A binding site built from exposed β-strands poses a mixed chemical problem: nonpolar side chains, charged groups and backbone hydrogen-bonding partners lie side by side, and a binder has to cover the first without leaving the others buried and unpaired. The site considered here, made of strands and adjoining loops, belongs to a GNAT-family acetyltransferase from Catonella, and the binder is a nanobody. All structures and binding effects described below are computed, and none is measured.

Target sequence, which may be one domain of the protein: MDFKENSEKIWLENEEGKVVAYVEFPEINGVANVMHTVVDKSLRGQGIAGKLLTALVEKMEKEGRKLELTCSYAIDWFEKNKGHENVLADTKK

Starting nanobody: QVQLVESGGGLVQAGGSLRLSCAASGSLFSFNWVGWYRQAPGKQRELVAAIANNGRTLYADSVKGRFTLSRDNAKNTVYLQMNSLKPEDTAVYYCNVTSLQDYWGQGTQVTVSS

Predicted starting complex, target first:
Amino acid sequence: MDFKENSEKIWLENEEGKVVAYVEFPEINGVANVMHTVVDKSLRGQGIAGKLLTALVEKMEKEGRKLELTCSYAIDWFEKNKGHENVLADTKK
Amino acid sequence: QVQLVESGGGLVQAGGSLRLSCAASGSLFSFNWVGWYRQAPGKQRELVAAIANNGRTLYADSVKGRFTLSRDNAKNTVYLQMNSLKPEDTAVYYCNVTSLQDYWGQGTQVTVSS
Repeated sequence: MDFKENSEKIWLENEEGKVVAYVEFPEINGVANVMHTVVDKSLRGQGIAGKLLTALVEKMEKEGRKLELTCSYAIDWFEKNKGHENVLADTKK
Repeated sequence: QVQLVESGGGLVQAGGSLRLSCAASGSLFSFNWVGWYRQAPGKQRELVAAIANNGRTLYADSVKGRFTLSRDNAKNTVYLQMNSLKPEDTAVYYCNVTSLQDYWGQGTQVTVSS
């Protein structure tokens, strides 16, 4: 999956250059806050949201950054996908 | 289509208060978060506050305790109450909602004089 990224967003574009999926994690108080995880409904059921979050974990590990989870999909994903606590800012997980 | 209209900006003396509104022409229920950003001259836009559809809020440390978000789902509106304003709060304030398309308002100027 050829995701594009910057410091606050990871996204997927279709052949026309339109954004069809993304995760957004703007920095607040020195921590990246996962605020949105969105996949176009025509692409749902293909695991793209999970692939975005996997890419986000890898980005945080590579950059030494920490996440706070504020969107419901990301909260559920991290609960179901254990072993990524090293990128979470809050130890209550 | 979603259109966002910010209002409530203006000129105020330090220590004063303003209440910003972000009204949506579409349903804010389709968005998990509404964010308030600000951009001062010569600076990058920064997220200062955000509110979820369930009322959960986030604040930048620079505004925590002074700014309060609320939302009125019946009116499709998010409010930012800004108290104890300081000259460094001077900026154009934008509301933002995100789905597959980013929706931004045109911004409302807040100017805090000393």

Numbering runs sequentially along each chain and follows no antibody scheme. In the starting model, binder Trp33 in CDR1 lies against target Met35, His36 and Thr70, while CDR3 reaches target Lys9, Glu24 and the surface around Tyr22. In the binder framework, Leu47 covers target Pro26 and Ile28, and Asp61 hydrogen-bonds to target Asn29. Each step mutates the working design, meaning the best sequence so far, and is compared with it.

Step 1 makes Y59D in CDR2, where Tyr59 hydrogen-bonds through its backbone to target Asn29. Carrying Y59D, the binder is predicted to be essentially unchanged in binding, and the mutation is not kept. Asp59 makes the same bond, which probably explains the tolerance, since a backbone contact needs no particular side chain.

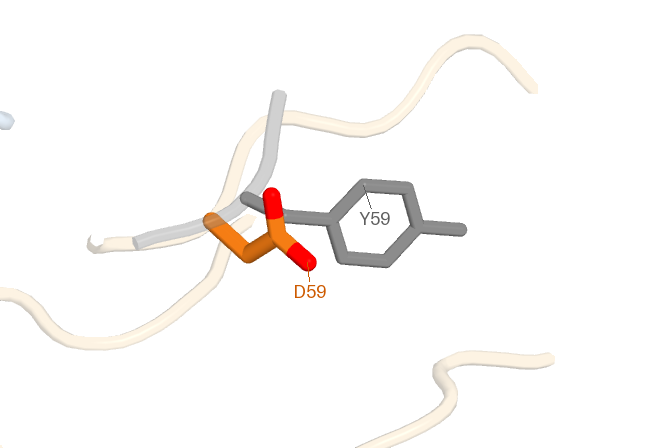
Y59D is shown with the old side chain in gray and the new one in orange; target residues, blue in the close-ups, are too distant to appear here. Only one of the repeated predictions is pictured each time, with dashes for its possible hydrogen bonds; the text counts only contacts that most of the models share.

Step 2 evaluates A52T/R56K in CDR2. Ala52 has no lasting contact, and Arg56 only grazes target Leu69 and Thr70. The result is a tighter predicted binder, which becomes the working design. Lys56 settles against target Thr70, Thr52 brushes target Met35 and Thr70, and binder Trp33 gains a hydrogen bond to target Glu24. A closer overall fit may be responsible, although neither mutation can be credited alone.

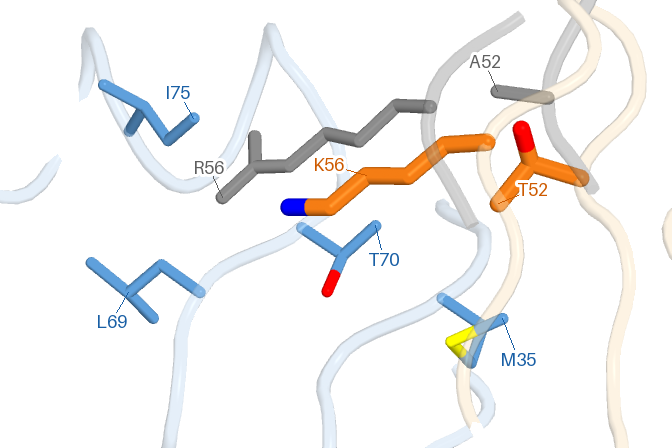
A52T/R56K is shown with target Met35, Leu69, Thr70 and Ile75.

Step 3 introduces L28I/W33Y in CDR1. Binder Leu28 makes no regular contact, whereas Trp33 bonds to target Glu24 and rests on target Pro26, Met35 and His36. The pair gives a computed affinity that is severely compromised. Binder Ile28 is also unengaged, and Tyr33 gains a backbone bond to target His36 but lacks the hydrogen bond to Glu24 and the contact with Pro26. These losses are the likelier cause.

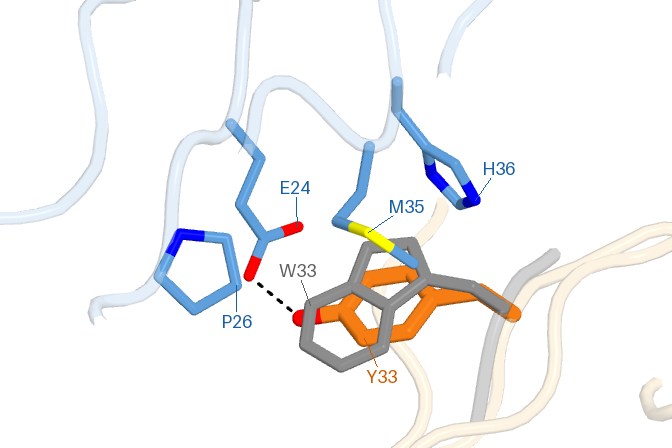
W33Y is shown with target Glu24, Pro26, Met35 and His36.

Step 4 combines N32P/D102T. Asn32 lightly touches target Tyr22 and His36, and Asp102 in CDR3 forms a salt bridge with target Lys9. With both mutations, modelled binding is about the same, and the working design stands. Pro32 leans on target His36, while Thr102 loses contact. Either the salt bridge contributes little or the proline offsets its loss.

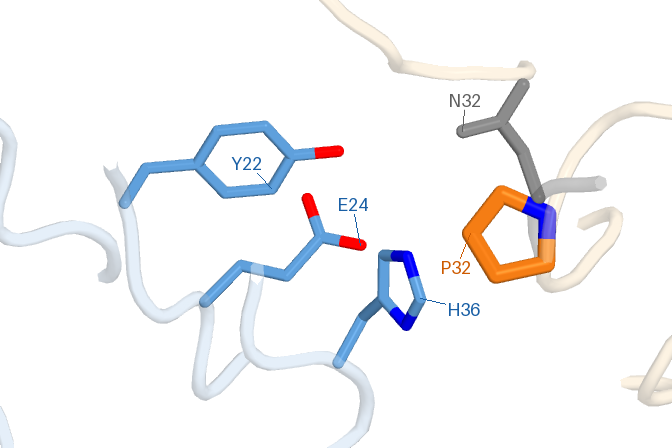
N32P is shown with target Tyr22, Glu24 and His36.

Step 5 examines F31W/W33R in CDR1. Phe31 makes a backbone hydrogen bond to target His36, and Trp33 bonds to target Glu24 while covering Pro26, Met35 and His36. The variant is predicted to bind more tightly and becomes the working design. Trp31 has no persistent contact, but Arg33 forms a salt bridge with target Glu24 and still lies along Met35. Arginine plausibly suits this spot by offering a charge to the carboxylate and an aliphatic stem to the methionine, though its effect is not isolated.

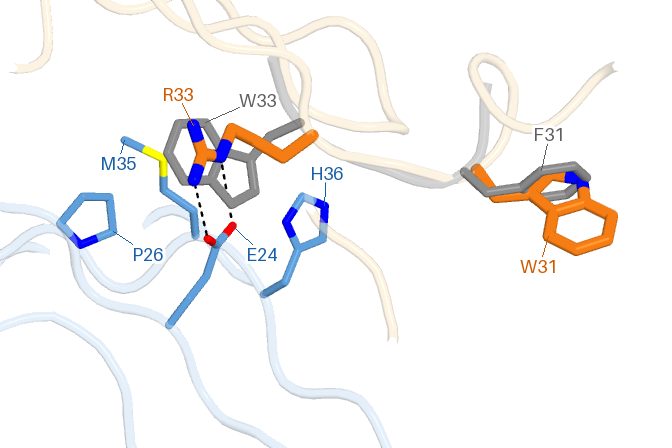
F31W/W33R is shown with target Glu24, Pro26, Met35 and His36.

Step 6 applies Y59V/S99H to residues whose backbones bond to target Asn29 and Tyr22, respectively. Introduced together, the mutations lower the expected affinity. Both backbone bonds survive, and binder Leu58 and Ala60 even gain packing, so the contacts do not explain the decline.

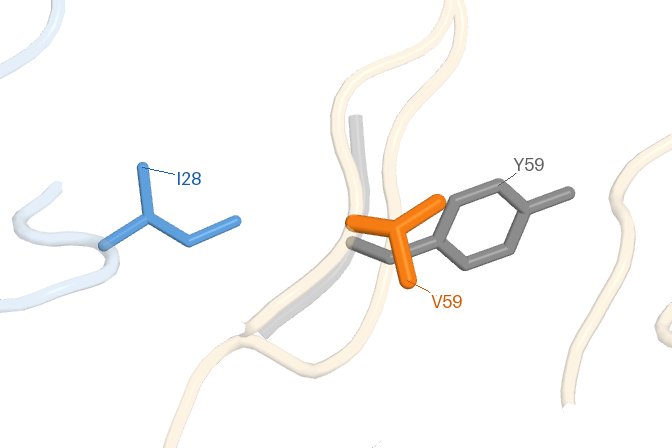
Y59V is shown with target Ile28.

Step 7 makes Y59L/T98H. Tyr59 has its backbone bond to target Asn29, and Thr98 in CDR3 sits against target Tyr22 and Glu24. Carrying this pair, the binder is greatly impaired in predicted binding. Leu59 keeps the backbone bond, while His98 touches target Lys9, Tyr22 and Glu24 and hydrogen-bonds to the last. The larger ring may crowd the neighboring salt bridges, but the contacts themselves show no clear defect.

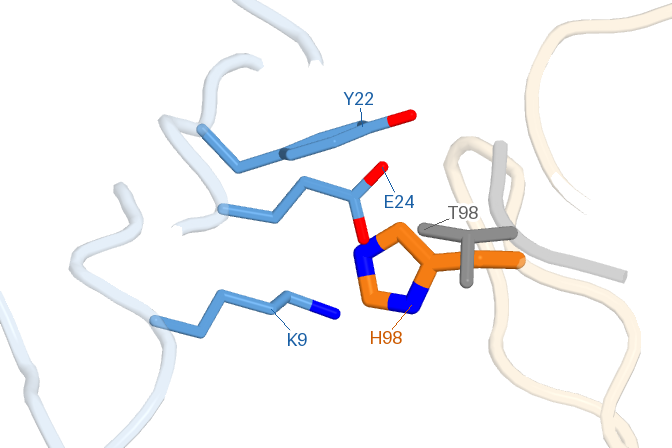
T98H is shown with target Lys9, Tyr22 and Glu24.

Step 8 evaluates R33K/L100P. Arg33 pairs with target Glu24, and Leu100 in CDR3 covers target Val20, Tyr22 and Val38. The resulting nanobody is computed to be a looser binder than the working design. Lys33 preserves the salt bridge. Pro100 meets target Val19 and Tyr22 and makes a backbone bond to Lys9, but leaves Val20 and Val38, and binder Asp102 comes near the like-charged target Glu24. Lost nonpolar coverage and charge repulsion could both contribute.

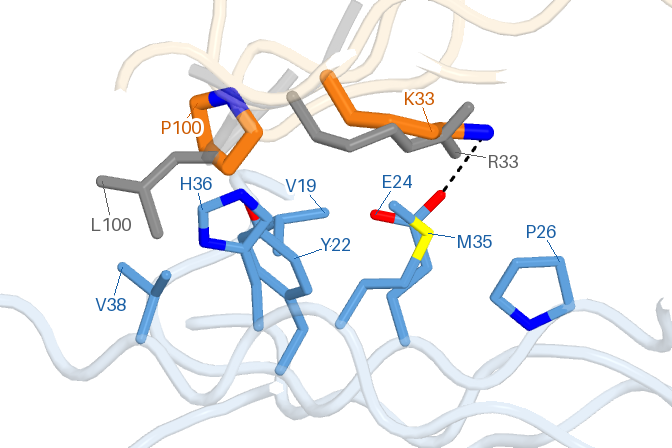
R33K/L100P is shown with target residues including Val19, Tyr22, Glu24, Met35 and Val38.

Step 9 introduces N32Y/T52S. Both original residues skim target His36, and Thr52 also skims target Thr70. The pair gives a reduced predicted affinity. Tyr32 gains a backbone bond to target His36, and Ser52 stays in marginal contact, so the interface offers no evident reason for the loss.

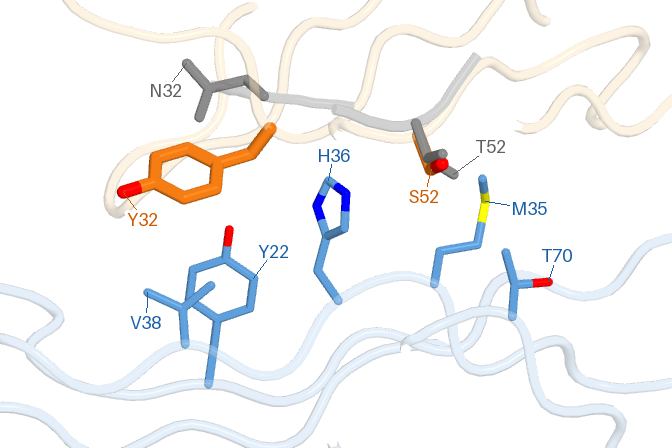
N32Y/T52S is shown with target Tyr22, Met35, His36, Val38 and Thr70.

Step 10 combines L58W/L100Q. Leu58 in CDR2 rests on target Met35, and Leu100 on target Val20, Tyr22 and Val38. With these mutations, modelled binding is severely impaired. The variant cannot be placed reliably on the target, leaving its contacts unknown. A polar amide on a nonpolar patch and excess bulk at position 58 are both possible causes.

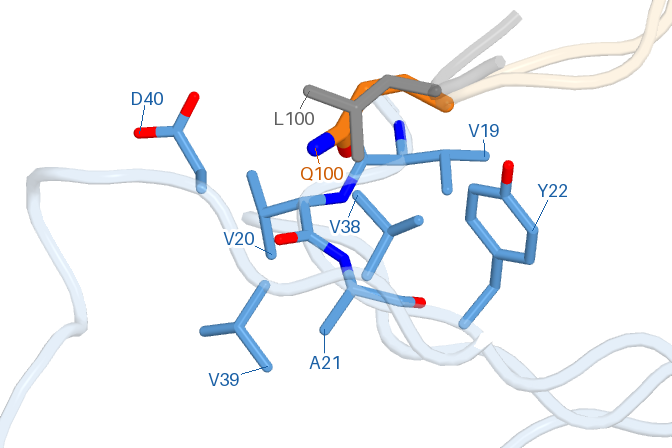
L100Q, with the variant laid onto the working design's pose, is shown with target Val19 to Tyr22 and Val38 to Asp40.

Step 11 examines L100F alone, again replacing the leucine over target Val20, Tyr22 and Val38. The product is a tighter predicted binder and becomes the working design. Phe100 retains those contacts and extends to target Val19 and Asp40, while the backbone bond of binder Ser99 moves from target Tyr22 to Lys9. The broad aromatic ring probably buries more of this largely hydrophobic surface.

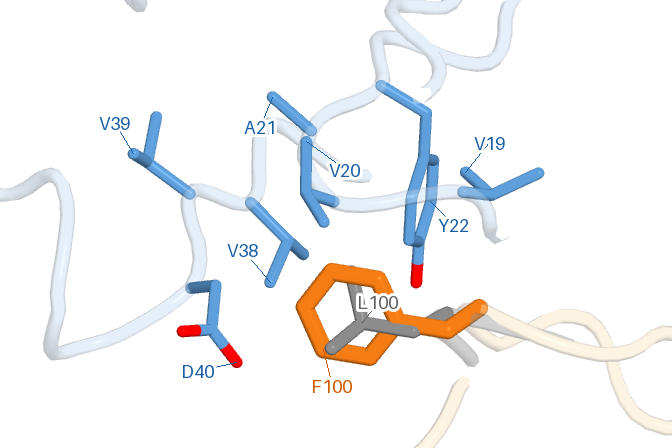
L100F is shown with target Val19 to Tyr22 and Val38 to Asp40.

Step 12 applies R33Y/D102S to the residues that form salt bridges with target Glu24 and Lys9, respectively. Introduced into the binder, the pair sharply lowers the computed affinity. Tyr33 touches only target Met35, and Ser102 has no stable partner. Because step 4 tolerates the removal of Asp102, the loss of Arg33 is the stronger suspect.

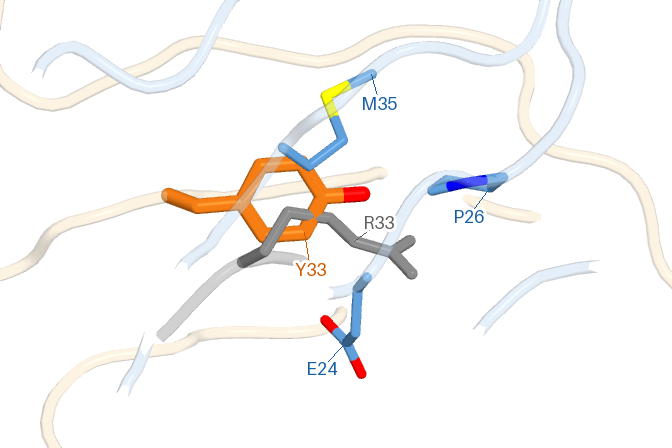
R33Y is shown with target Glu24, Pro26 and Met35.

Step 13 makes R33Y/K56N. Arg33 engages target Glu24 and Met35, and Lys56 lies against target Thr70 and bonds to its backbone. Carrying both mutations, the binder is predicted to be greatly impaired. Asn56 reproduces the lysine's contacts, whereas Tyr33 rests on target Pro26 and Met35 without engaging Glu24. With Asp102 retained, this points more directly to the missing charge at position 33.

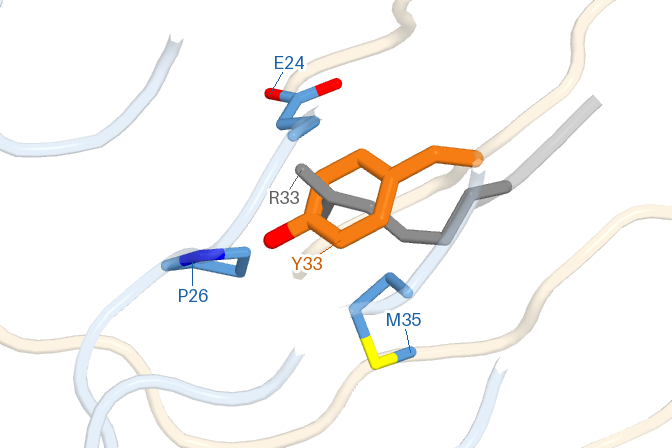
R33Y is shown beside target Glu24, Pro26 and Met35.

Step 14 evaluates N53T/Y59A in CDR2. In the working design, Asn53 touches and hydrogen-bonds to target His36, and the Tyr59 backbone bonds to target Asn29. The variant is expected to bind more loosely. Ala59 keeps the backbone bond, but Thr53 scarcely reaches target His36, suggesting that the asparagine's hydrogen bond is useful.

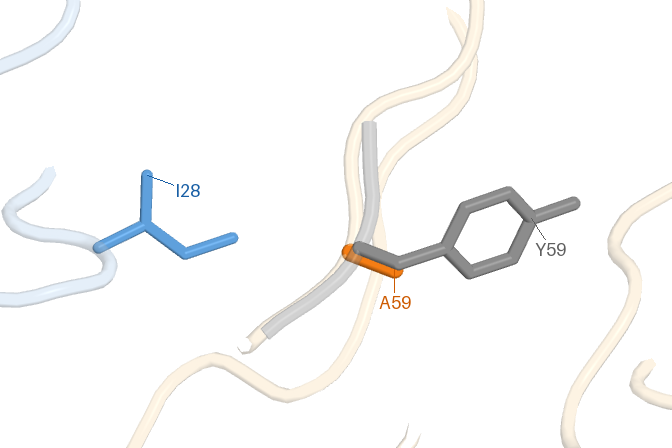
Y59A is shown with target Ile28.

Step 15 introduces S99N in CDR3, where the Ser99 backbone bonds to target Lys9. The mutation gives a predicted affinity that is compromised. The Asn99 backbone bonds to target Tyr22 instead, so the small serine may matter indirectly, through the position of the loop.

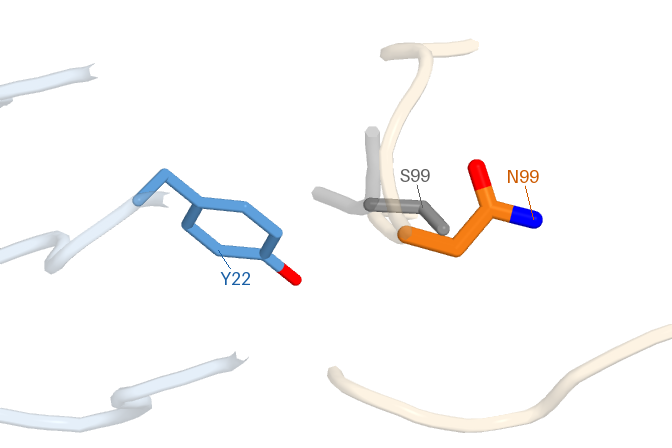
S99N is shown with target Tyr22.

Step 16 makes F100P, replacing the ring that spans target Val19, Val20, Tyr22, Val38 and Asp40. With this mutation, computed binding is far weaker than that of the working design. Pro100 holds only target Val19 and Tyr22, and binder Ser99 loses its bond to target Lys9. Proline probably covers too little of the patch and may also distort the loop.

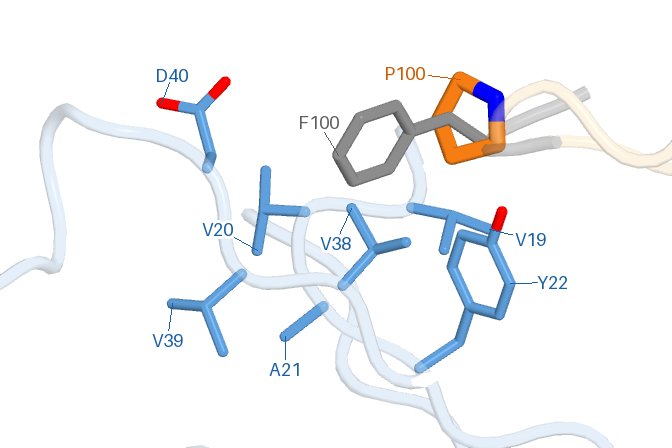
F100P is shown with target Val19 to Tyr22 and Val38 to Asp40.

Step 17 examines R33Y/T98S. Both original residues touch target Glu24, Arg33 through its salt bridge. The result is a much looser predicted binder. Tyr33 lies on target Pro26 and Met35, while binder Ser98 and Asn32 hydrogen-bond to target Glu24. These neutral donors apparently cannot replace the ion pair, although the lost bond between binder Asn53 and target His36 may also count.

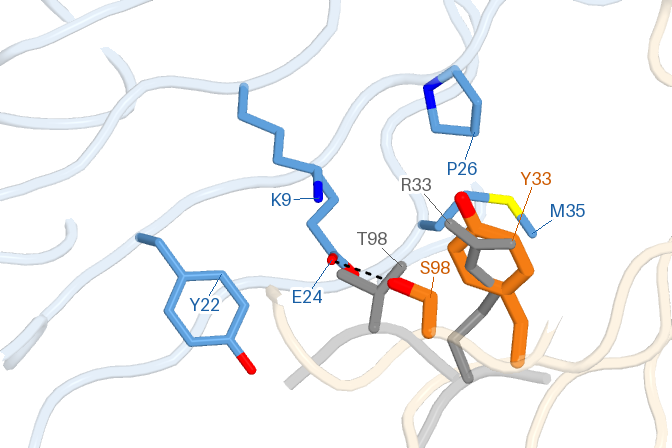
R33Y/T98S is shown with target Lys9, Tyr22, Glu24, Pro26 and Met35.

Step 18 combines F100S/D102L. Phe100 covers the patch around target Tyr22, and Asp102 pairs with target Lys9. Together the mutations give a severely compromised affinity in the model. Neither Ser100 nor Leu102 keeps a lasting contact. In light of steps 4 and 16, removal of the ring probably accounts for much of the loss.

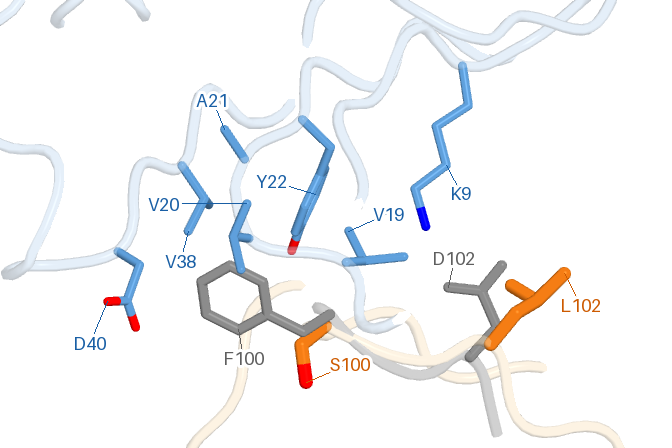
F100S/D102L is shown with target Lys9, Val19 to Tyr22, Val38 and Asp40.

Step 19 makes R33M/T98S. Arg33 pairs with target Glu24 and lies along Met35, and Thr98 also touches target Glu24. Carrying the pair, the binder is greatly impaired in predicted binding. Met33 contacts both target residues and Ser98 hydrogen-bonds to target Glu24, but the salt bridge is gone and binder Asp102 approaches that carboxylate. Since methionine preserves the packing, the charge of arginine appears to be what is missed.

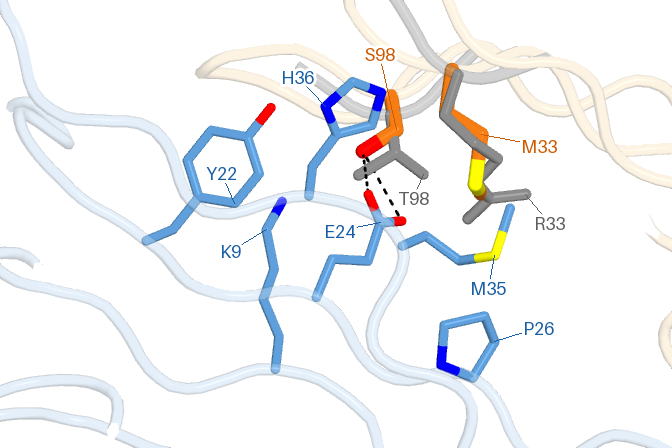
R33M/T98S is shown with target Lys9, Tyr22, Glu24, Pro26, Met35 and His36.

The best design overall is that of step 11, which carries F31W/W33R/A52T/R56K/L100F. It is predicted to bind far better than the starting nanobody, and its interface is modelled with confidence.

Final nanobody: QVQLVESGGGLVQAGGSLRLSCAASGSLFSWNRVGWYRQAPGKQRELVAAITNNGKTLYADSVKGRFTLSRDNAKNTVYLQMNSLKPEDTAVYYCNVTSFQDYWGQGTQVTVSS

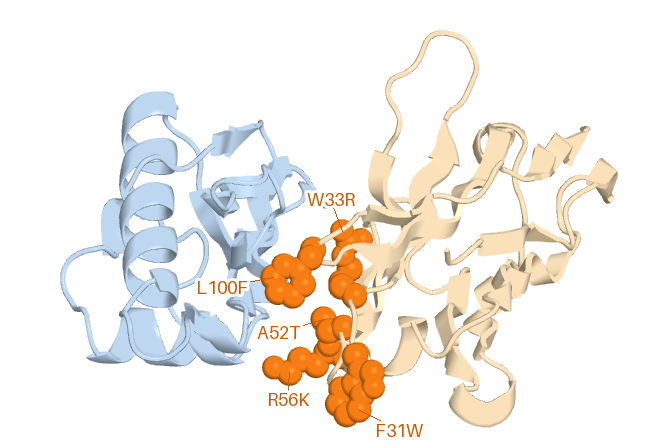
The final complex is shown with the target in pale blue, the binder in pale orange and the side chains that differ from the start as orange spheres.

The predictions favor a binder anchored at positions 100 and 33. At 100 they favor a large hydrophobic side chain over target Val19, Val20, Tyr22 and Val38, and single mutations place phenylalanine above both leucine and proline. At 33 they favor a long, positively charged side chain, with arginine pairing with target Glu24 while lying along Met35. That preference is inferred from several paired mutations, since position 33 is never changed alone.

Around these anchors, the favored design has Asn53 bonding to target His36, Lys56 against target Thr70 with Thr52 nearby, and the small residues Thr98 and Ser99 in CDR3. Binder Tyr59 contacts the target through its backbone and tolerates aspartate, and the need for Asp102 remains uncertain. The framework contacts of Leu47 and Asp61 persist but are untested. The predictions argue against tyrosine or methionine at 33, proline or polar side chains at 100 and, more tentatively, larger residues at 98 and 99 or changes that bring binder Asp102 close to target Glu24.